# Tuning an antibody Fv against a PepSY domain-containing protein

The target, a PepSY domain-containing protein from Alphaproteobacteria: MLAADEHDDVLKAIKRGELMSYAKIKRIAESKLNGVVVGQQLRRTNRGWQYDLRIRRKDGKVLVAIVDARTGRIVATR

The starting Fv: VH: EVQLVESGGGLVQPKGSLKLSCAASGFTFSSYLMNWVRQAPGKGLEWVARIRRKSRNYVTYYADSVKDRFTISRDDSQSMLYLQMNNLKTEDTAMYYCVRDGFDYWGQGTSVTVSS VL: DIQMTQSPASLSASVGETVTITCRASGNAYQFVAWFQQKQGKSPQLLVYNANTLKDGVPSRFSGSGSGTQYSLKINSLQPEDFGSYYCQHTPSRSSTFGGGTKLEIK

In silico complex, binder last:
């Protein structure tokens, strides 16, 4: 969701190298999980910034990938 | 369902005042930054003002075109958003929309006409 | 504040065609860009946010793209219900800026 409330915090984090751009995160996750992102939420956690991505796989299943926003590493799926 | 319902528009003379209201329902109003957006007849969208949520100290921001004339406020206990408009000008004539942060829900708008 | 220059201001197209609407940001918008549809007499409706994420319920013939200063909304296989006005938007914390709009009319 494009939200004014978090814009400056997210921009500051991007400039400090604390998170990747969403475009890059999306490409990484789609490549690694062989699917298409159909929903996203960026969250600030005590471990840093985290994306919750809803990904539709080619078999039609939708999974949620928890992605470290700094590194693009997939931390969990469910 | 999320609903935003504006009211308080009408016809007013230049240099007059008007207070708009927006009743919110179907979501936790106090958790959202809120906006006013206007649209002059036949023209595009213009952002007017916003007010942040309580955890952001209710900080407000205004478009330059309305600064020092308009005041945005909120009442979280009643889930109400307000826009006090003072020293109105003909160029303030527009439909005024109440809009939730994320811009995913808009009210139907309330019409303000500033004319002699 | 970042200004959004939207083009074209108006566009005439037939049902079934593909159209593209663009916005140029006066500085890097970091993909904090949204696209809205407004039908005459109605409130705007969010189509795309974060440059390329389609809002739930929006038909897949709509897509957003772009980075840096260049952003686009593409509409494949136009349908009768797609005619209306379109706006891009950038929303930093202290302000919001809309593009000037694009009126999409049936040819």
């Amino acid at each position: 969701m494009l939200a004014a409330d978090e814009h400056d915090d997210v921009l500051k984090a991007i400039k400090r190298g604390e998170l990747m751009s969403y475009a890059k995160i999306k490409r990484i996750a789609e490549s690694k999980l062989n699917g298409v992102v159909v929903g996203q939420q960026l969250r600030r956690t005590n471990r840093g910034w985290q994306y919750d991505l809803r990904i539709r796989r080619k078999d039609g299943k939708v999974l949620v990938a928890i992605v470290d926003a700094r590194t693009g590493r997939i931390v969990a799926t469910r | 369902e999320v609903q935003l319902v504006e009211s308080g528009g009408g016809l007013v003379q230049p240099k007059g005042s008007l207070k708009l209201s927006c009743a919110a329902s179907g979501f936790t109003f106090s958790s959202y930054l809120m906006n006013w957006v206007r649209q002059a007849p036949g023209k595009g969208l213009e952002w007017v003002a916003r007010i942040r949520r309580k955890s952001r100290n209710y900080v407000t921001y205004y478009a330059d075109s309305v600064k020092d004339r308009f005041t945005i406020s909120r009442d979280d206990s009643q889930s109400m958003l307000y826009l006090q408009m003072n020293n109105l000008k003909t160029e303030d004539t527009a439909m005024y929309y109440c809009v939730r942060d994320g811009f995913d829900y808009w009210g139907q708008g309330t019409s303000v006409t500033v004319s002699s | 504040d970042i200004q959004m220059t939207q083009s074209p201001a108006s566009l005439s197209a037939s049902v079934g065609e593909t159209v593209t609407i663009t916005c140029r940001a006066s500085g890097n918008a970091y993909q904090f860009v949204a696209w809205f549809q407004q039908k005459q007499g109605k409130s705007p409706q969010l189509l795309v946010y974060n440059a390329n994420t389609l809002k739930d319920g929006v038909p897949s013939r709509f897509s957003g793209s772009g980075s840096g200063t260049q952003y686009s909304l593409k509409i494949n296989s136009l349908q009768p219900e797609d005619f209306g006005s379109y706006y891009c938007q950038h929303t930093p914390s202290r302000s919001s800026t809309f593009g000037g709009g694009t009126k999409l009319e049936i040819k």

The starting site is the target's N-terminal tail, Met1 to Ala3, and the helix that follows. Heavy-chain arginines face the acidic Asp5 and Asp9, while light-chain aromatics cover Met1, Leu2, Val10, Leu11 and Ile14.

Binder residues are labelled heavy or light and numbered sequentially along each chain; unlabelled residues are the target's. Each step is compared with the baseline, the best design so far. All structures and outcomes here come from computation, not experiment.

## 1. Light positions 30, 50 and 91

Carrying light Tyr30 to Glu, light Asn50 to Gln and light Thr91 to Ile, the Fv is probably a stronger binder than the start. In CDR-L1, light Glu30 keeps the tyrosine's contacts with Leu11 and Ile14, trades Lys15 for Ser21, and hydrogen bonds to the Tyr22 backbone. In CDR-L2, the longer light Gln50 hydrogen bonds with Gln40 and Leu42, where asparagine only grazed the target. In CDR-L3, light Ile91 adds a backbone hydrogen bond to His7.

The pose also shifts, so the credit is hard to assign. All three changes enter the baseline.

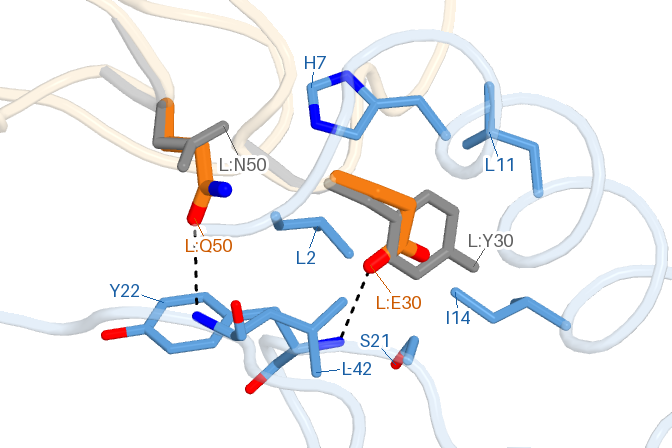
Light Tyr30 to Glu and Asn50 to Gln near target Leu11, Tyr22 and Leu42, with the old binder laid onto the new pose, old side chains gray, new ones orange and target residues blue. The close-ups each come from a single predicted structure, whose polar contacts are dashed; the text follows the consensus of the predictions, so the two can differ.

## 2. Light positions 91 and 92

Here's the takeaway for light Ile91 to Thr with light Pro92 to Gly: predicted binding improves. Light Thr91 keeps the backbone hydrogen bond and now rests against His7 as well as Ala4. Light Gly92 gives up the proline's packing with His7 and Asp8, while heavy Leu33 regains contact with Ala4. A more flexible CDR-L3 may settle better against the helix. Both changes stay.

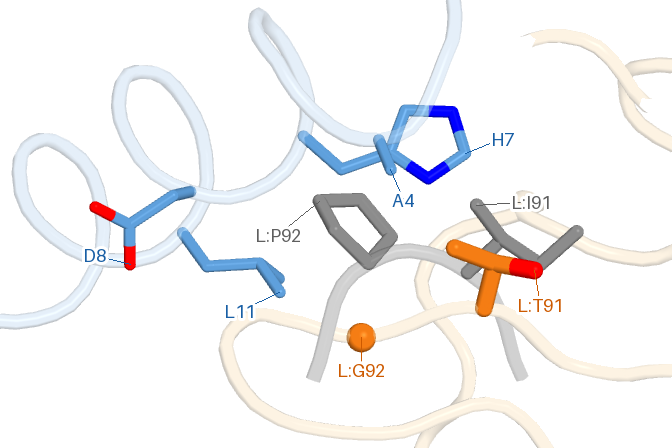
Light Ile91 to Thr and Pro92 to Gly beside target Ala4, His7 and Asp8.

## 3. Heavy position 102 and light position 31

Relative to the baseline, heavy Gly102 to Met with light Gln31 to His weakens the predicted association. In CDR-H3, heavy Met102 reaches Ala4 and His7, which glycine did not. Light His31 keeps Tyr22 and Gln40 and adds hydrogen bonds to Gln40 and Tyr51. Heavy Leu33 loses Asp5, but the contacts mostly look richer and don't explain the drop. Neither change is kept.

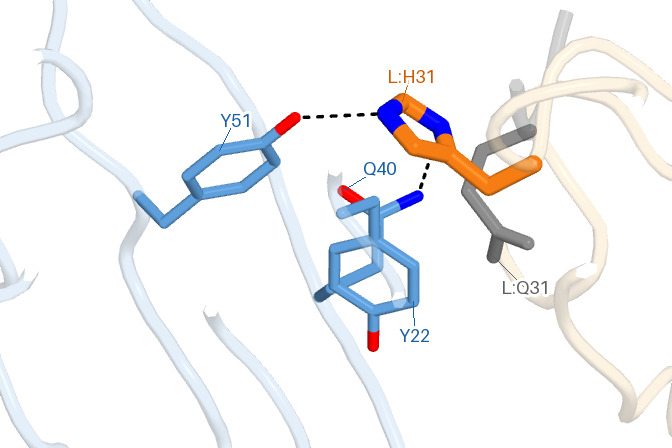
Light Gln31 to His among target Tyr22, Gln40 and Tyr51.

## 4. Heavy positions 33 and 56, light position 32

With heavy Leu33 to Pro, heavy Arg56 to Ser and light Phe32 to Leu, the Fv is probably a far weaker binder. No reliable pose emerges. In the baseline, heavy Leu33 touches Ala4 and Asp5, heavy Arg56 salt-bridges Asp9, and light Phe32 covers Leu2, His7, Val10 and Leu11. Losing the charge or either nonpolar side chain could be responsible. The baseline stands.

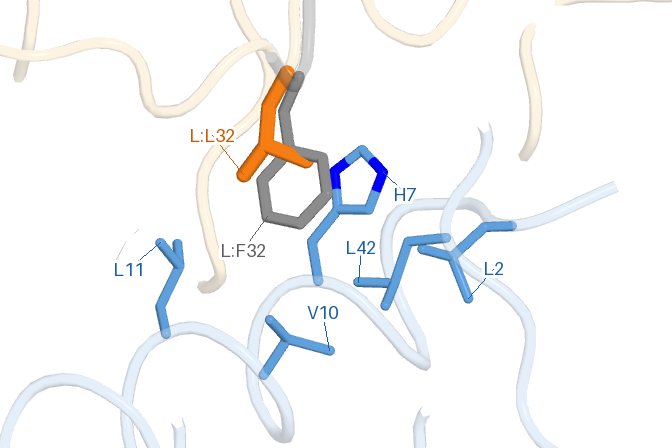
Light Phe32 to Leu, laid onto the earlier pose, near target Leu2, His7, Val10 and Leu11.

## 5. Heavy position 102

The takeaway for heavy Gly102 to Ala is that predicted binding improves. Like glycine, alanine only brushes the target's N-terminus. Elsewhere, light Gln50 gains a hydrogen bond to the Leu2 backbone, and heavy Asp101 no longer sits near the like-charged Asp5. The methyl group may steady CDR-H3 and so help through its neighbors. It joins the baseline.

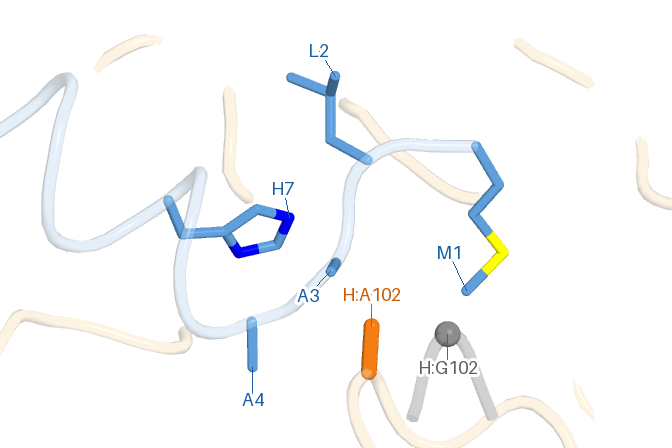
Heavy Gly102 to Ala beside target Met1, Leu2 and Ala4.

## 6. Heavy position 52 and light position 91

Against the baseline, heavy Arg52 to Pro with light Thr91 to Ile strengthens the modelled association. In CDR-H2, heavy Arg52 salt-bridged Asp5 and Asp8 but also sat near the positive Lys12; proline makes no lasting contact. Its neighbors take over: heavy Arg50 pairs with Asp8, heavy Arg56 pairs with Asp5, and heavy Tyr58 leans on Asp5. Light Ile91 presses against His7, which threonine was by now only skimming, though light Ser93 loses a hydrogen bond to Asp8.

Covering the aspartates with less repulsion may help, as may the added packing. Both changes carry forward.

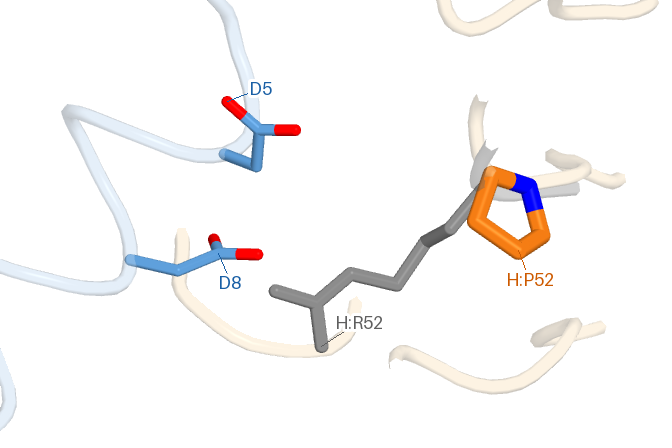
Heavy Arg52 to Pro near target Asp5 and Asp8.

## 7. Light positions 49 and 52

Carrying light Tyr49 to His and light Asn52 to Arg, the Fv probably binds far more weakly. Light His49, a framework residue, still touches Met1. In CDR-L2, light Arg52 stretches along Val38 to Gln40 and keeps a hydrogen bond to Gln40, but loses the asparagine's bond to that residue's backbone. Light Gln50 also loses its bond to Leu2. A short amide may fit this strand better. Both are dropped.

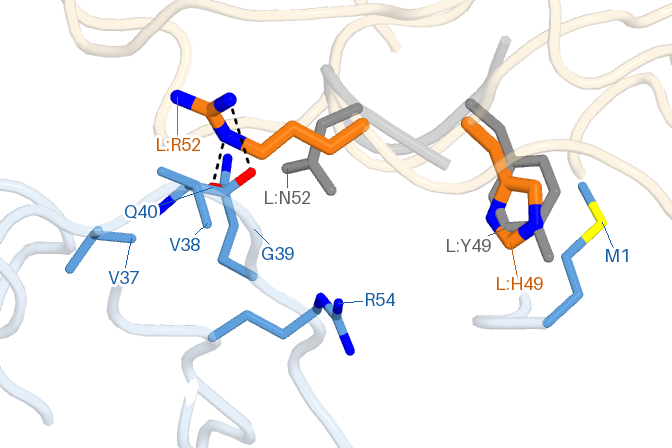
Light Asn52 to Arg and Tyr49 to His with target Met1, Val38, Gly39 and Gln40.

## 8. Light positions 31 and 49

For light Gln31 to Asn with light Tyr49 to Phe, the takeaway is that predicted binding deteriorates sharply. Light Asn31 still meets Tyr22 and Gln40, and light Phe49 still meets Met1. The visible loss is a hydrogen bond from light Asn52 to Gln40, which seems too little to explain so large a fall. The baseline is unchanged.

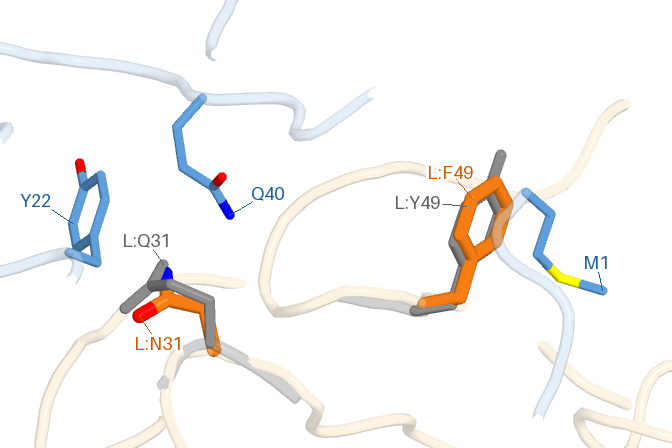
Light Gln31 to Asn and Tyr49 to Phe with target Met1, Tyr22 and Gln40.

## 9. Light position 30

Relative to the baseline, light Glu30 to Tyr greatly weakens the predicted association. The ring covers Leu11 and Ile14, but the hydrogen bonds to Ser21 and the Tyr22 backbone vanish, as does light Asn28's bond to Ser21. New CDR-L2 hydrogen bonds don't compensate.

This lone reversal supports glutamate's part in step 1. Its aliphatic stem seems to supply the packing while its carboxylate anchors the loop, so it stays.

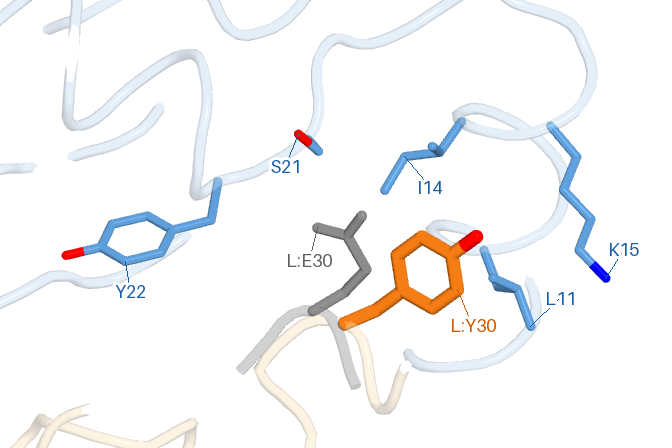
Light Glu30 to Tyr near target Leu11, Ile14, Ser21 and Tyr22.

## 10. Light position 32

With light Phe32 to Asn, the Fv is probably a much weaker binder, and it can't be placed with confidence. The phenyl ring spanned Leu2, His7, Val10 and Leu11, a mostly greasy patch that a small polar amide is unlikely to cover. That also makes the leucine at this position a suspect in step 4. Phenylalanine is retained.

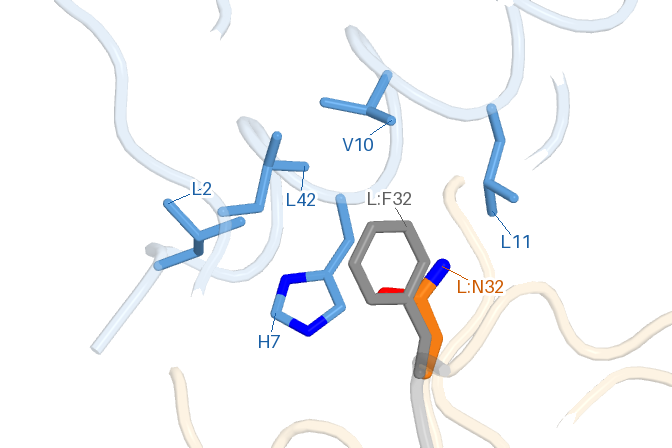
Light Phe32 to Asn, laid onto the earlier pose, facing target Leu2, His7, Val10 and Leu11.

## 11. Light positions 31 and 52

Here's the takeaway for light Gln31 to Met with light Asn52 to Gly: predicted binding deteriorates badly. Light Met31 adds Tyr51 to the glutamine's contacts, but light Gly52 forfeits the hydrogen bonds to Gln40. Light Phe32 and light Gln50 both trade Leu2 for Leu42, suggesting a slide away from the target's tail. Neither change is adopted.

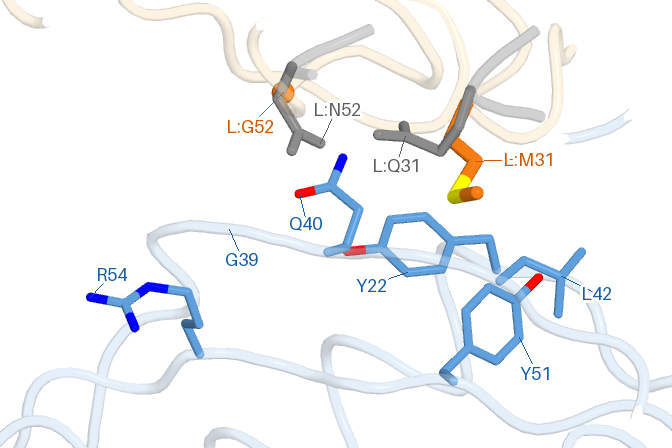
Light Gln31 to Met and Asn52 to Gly near target Tyr22, Gln40 and Tyr51.

## 12. Light positions 30, 31 and 53

Compared with the baseline, light Glu30 to Leu, light Gln31 to Gly and light Thr53 to Asn greatly weaken the computed association. Light Leu30 keeps Leu11 and Ile14 but cannot hydrogen bond through its side chain. Light Gly31 leaves Tyr22, and light Phe32 loses Leu2 and Leu11. Light Asn53 gains a bond to the Gln40 backbone, apparently too little to offset a loosened CDR-L1. The set is discarded.

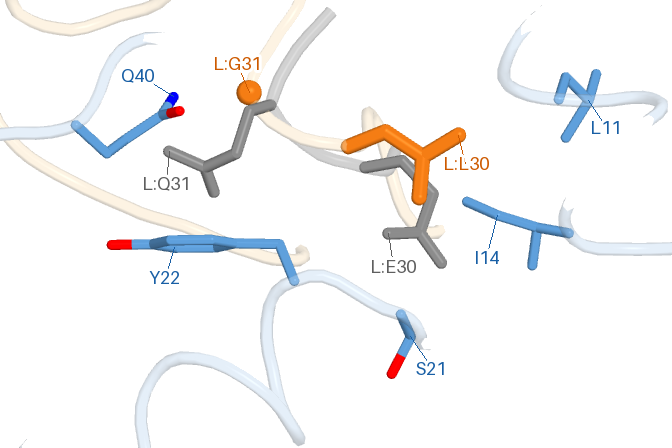
Light Glu30 to Leu and Gln31 to Gly near target Leu11, Ser21, Tyr22 and Gln40.

## 13. Heavy position 102 and light position 31

Carrying heavy Ala102 to Gly and light Gln31 to Asn, the Fv is probably far weaker, with no dependable pose. This undoes step 5 and shortens the side chain lying against Tyr22 and Gln40. Each residue has appeared in a posed complex before, so their costs may add up here. The baseline holds.

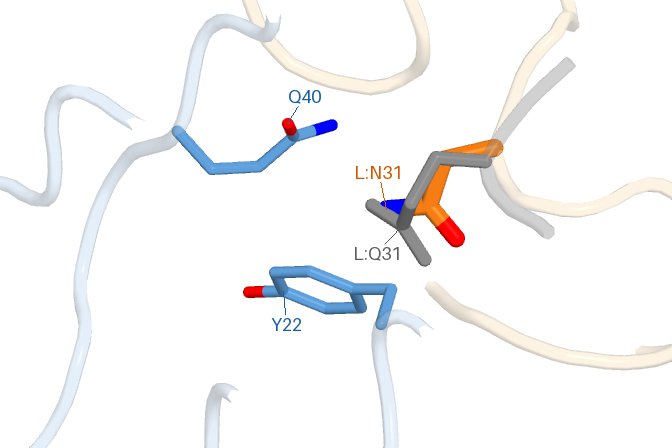
Light Gln31 to Asn beside target Tyr22 and Gln40.

## 14. Light positions 30 and 52

The takeaway for light Glu30 to Leu with light Asn52 to Leu is a steep fall in predicted binding. Light Leu30 retains only Ile14. Light Leu52 lies against Tyr22 and Gln40, but the hydrogen bonds of both original side chains are gone. Nonpolar bulk seems a poor substitute at these polar spots, and neither change is kept.

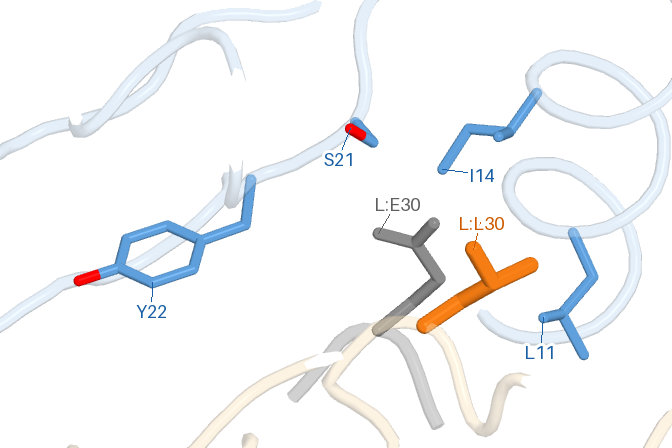
Light Glu30 to Leu near target Leu11, Ile14, Ser21 and Tyr22.

## 15. Heavy position 101, light positions 49 and 91

Relative to the baseline, heavy Asp101 to Ile, light Tyr49 to Phe and light Ile91 to His greatly weaken the predicted association. No trustworthy pose results. In CDR-H3, heavy Asp101 touched Ala3 and hydrogen bonded to the Ala4 backbone, plausibly capping the helix as isoleucine cannot. The other changes alter the side chains facing Met1 and His7, so the blame can't be divided. All are dropped.

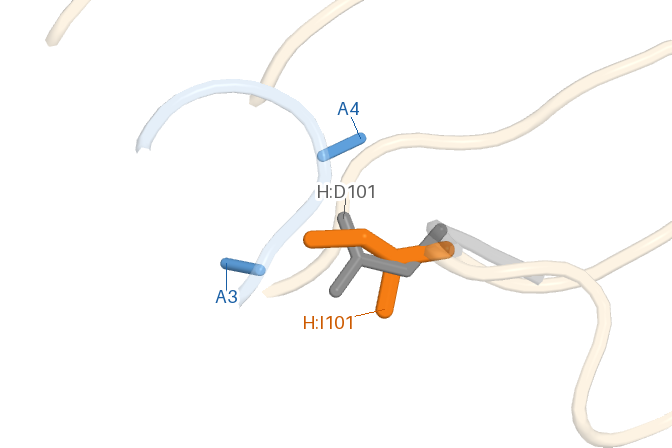
Heavy Asp101 to Ile, laid onto the earlier pose, beside target Ala3 and Ala4.

## 16. Light positions 31 and 91

With light Gln31 to Phe and light Ile91 to Ser, the Fv probably binds much more weakly. Light Phe31 extends the glutamine's contacts to Leu42 and Tyr51, yet light Asn28 and light Glu30 both lose hydrogen bonds to Ser21. Light Ser91 swaps packing with His7 for a backbone hydrogen bond. The ring may displace CDR-L1, though the serine could also contribute. The baseline remains.

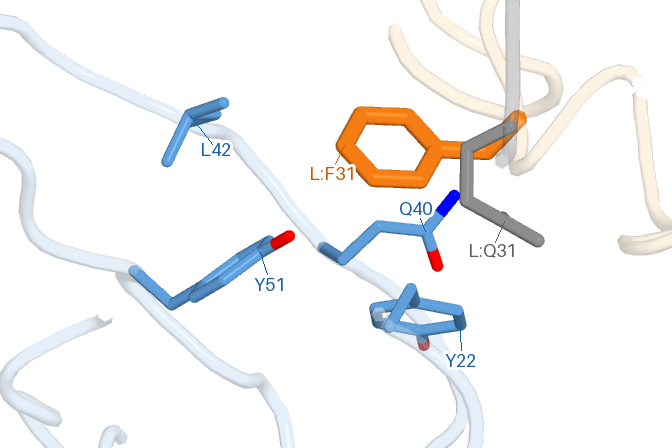
Light Gln31 to Phe among target Tyr22, Gln40, Leu42 and Tyr51.

## 17. Light positions 30, 31 and 50

For light Glu30 to Ile, light Gln31 to Asn and light Gln50 to Asn, the takeaway is that predicted binding deteriorates sharply. The model finds no convincing pose. Isoleucine cannot reproduce the glutamate's bonds to Ser21 and Tyr22, and the shorter amides may reach less well toward Tyr22, Gln40 and Leu2. None is carried forward.

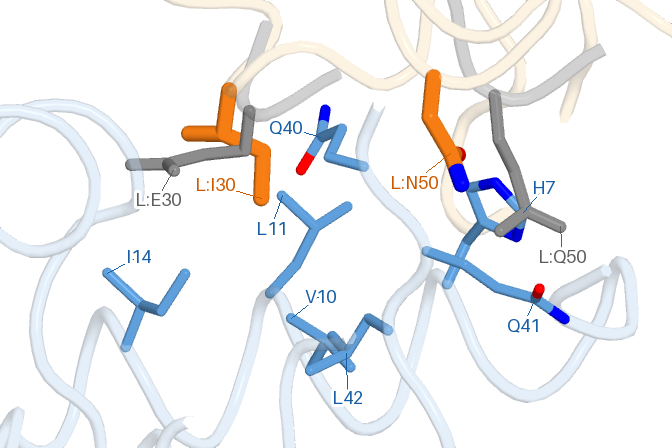
Light Glu30 to Ile and Gln50 to Asn near target Leu11, Ile14, Gln40 and Leu42.

## The best design and what the target wants

The best design comes from step 6, with a confidently modelled interface and far better predicted binding than the start. It carries heavy Arg52 to Pro and Gly102 to Ala, plus light Tyr30 to Glu, Asn50 to Gln, Thr91 to Ile and Pro92 to Gly.

Its sequence: VH: EVQLVESGGGLVQPKGSLKLSCAASGFTFSSYLMNWVRQAPGKGLEWVARIPRKSRNYVTYYADSVKDRFTISRDDSQSMLYLQMNNLKTEDTAMYYCVRDAFDYWGQGTSVTVSS VL: DIQMTQSPASLSASVGETVTITCRASGNAEQFVAWFQQKQGKSPQLLVYQANTLKDGVPSRFSGSGSGTQYSLKINSLQPEDFGSYYCQHIGSRSSTFGGGTKLEIK

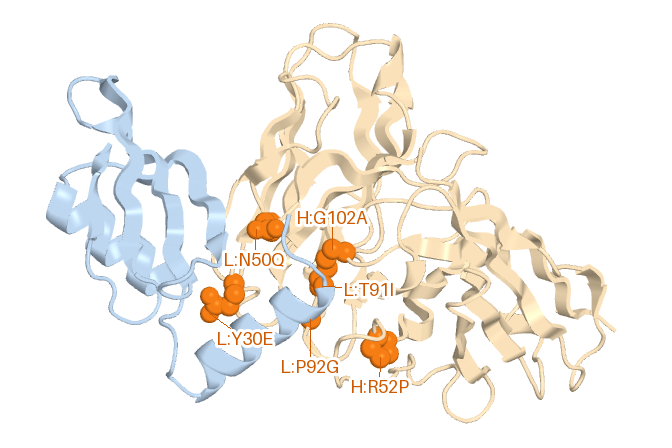
The whole final complex, with the target pale blue, the binder pale orange and side chains that differ from the start as orange spheres.

Changes made alone give the clearest lessons. The predictions favor an aromatic light Phe32 over the Leu2, Val10 and Leu11 patch, a hydrogen-bonding light Glu30 at Ser21 and Tyr22, and a small heavy Ala102 beside the N-terminus.

With less certainty, they favor amides at light 31, 50 and 52 around Gln40, light Tyr49 on Met1, light Ile91 on His7 next to a flexible light Gly92, and heavy Asp101 at the start of the helix. The acidic Asp5, Asp8 and Asp9 pair with arginines at heavy 50, 53 and 56, while positive charge near Lys12 appears dispensable.

The predictions argue against shrinking light Phe32, trading the polar side chains at light 30 and 52 for greasy ones, and adding bulk at light 31 just to touch more of the target.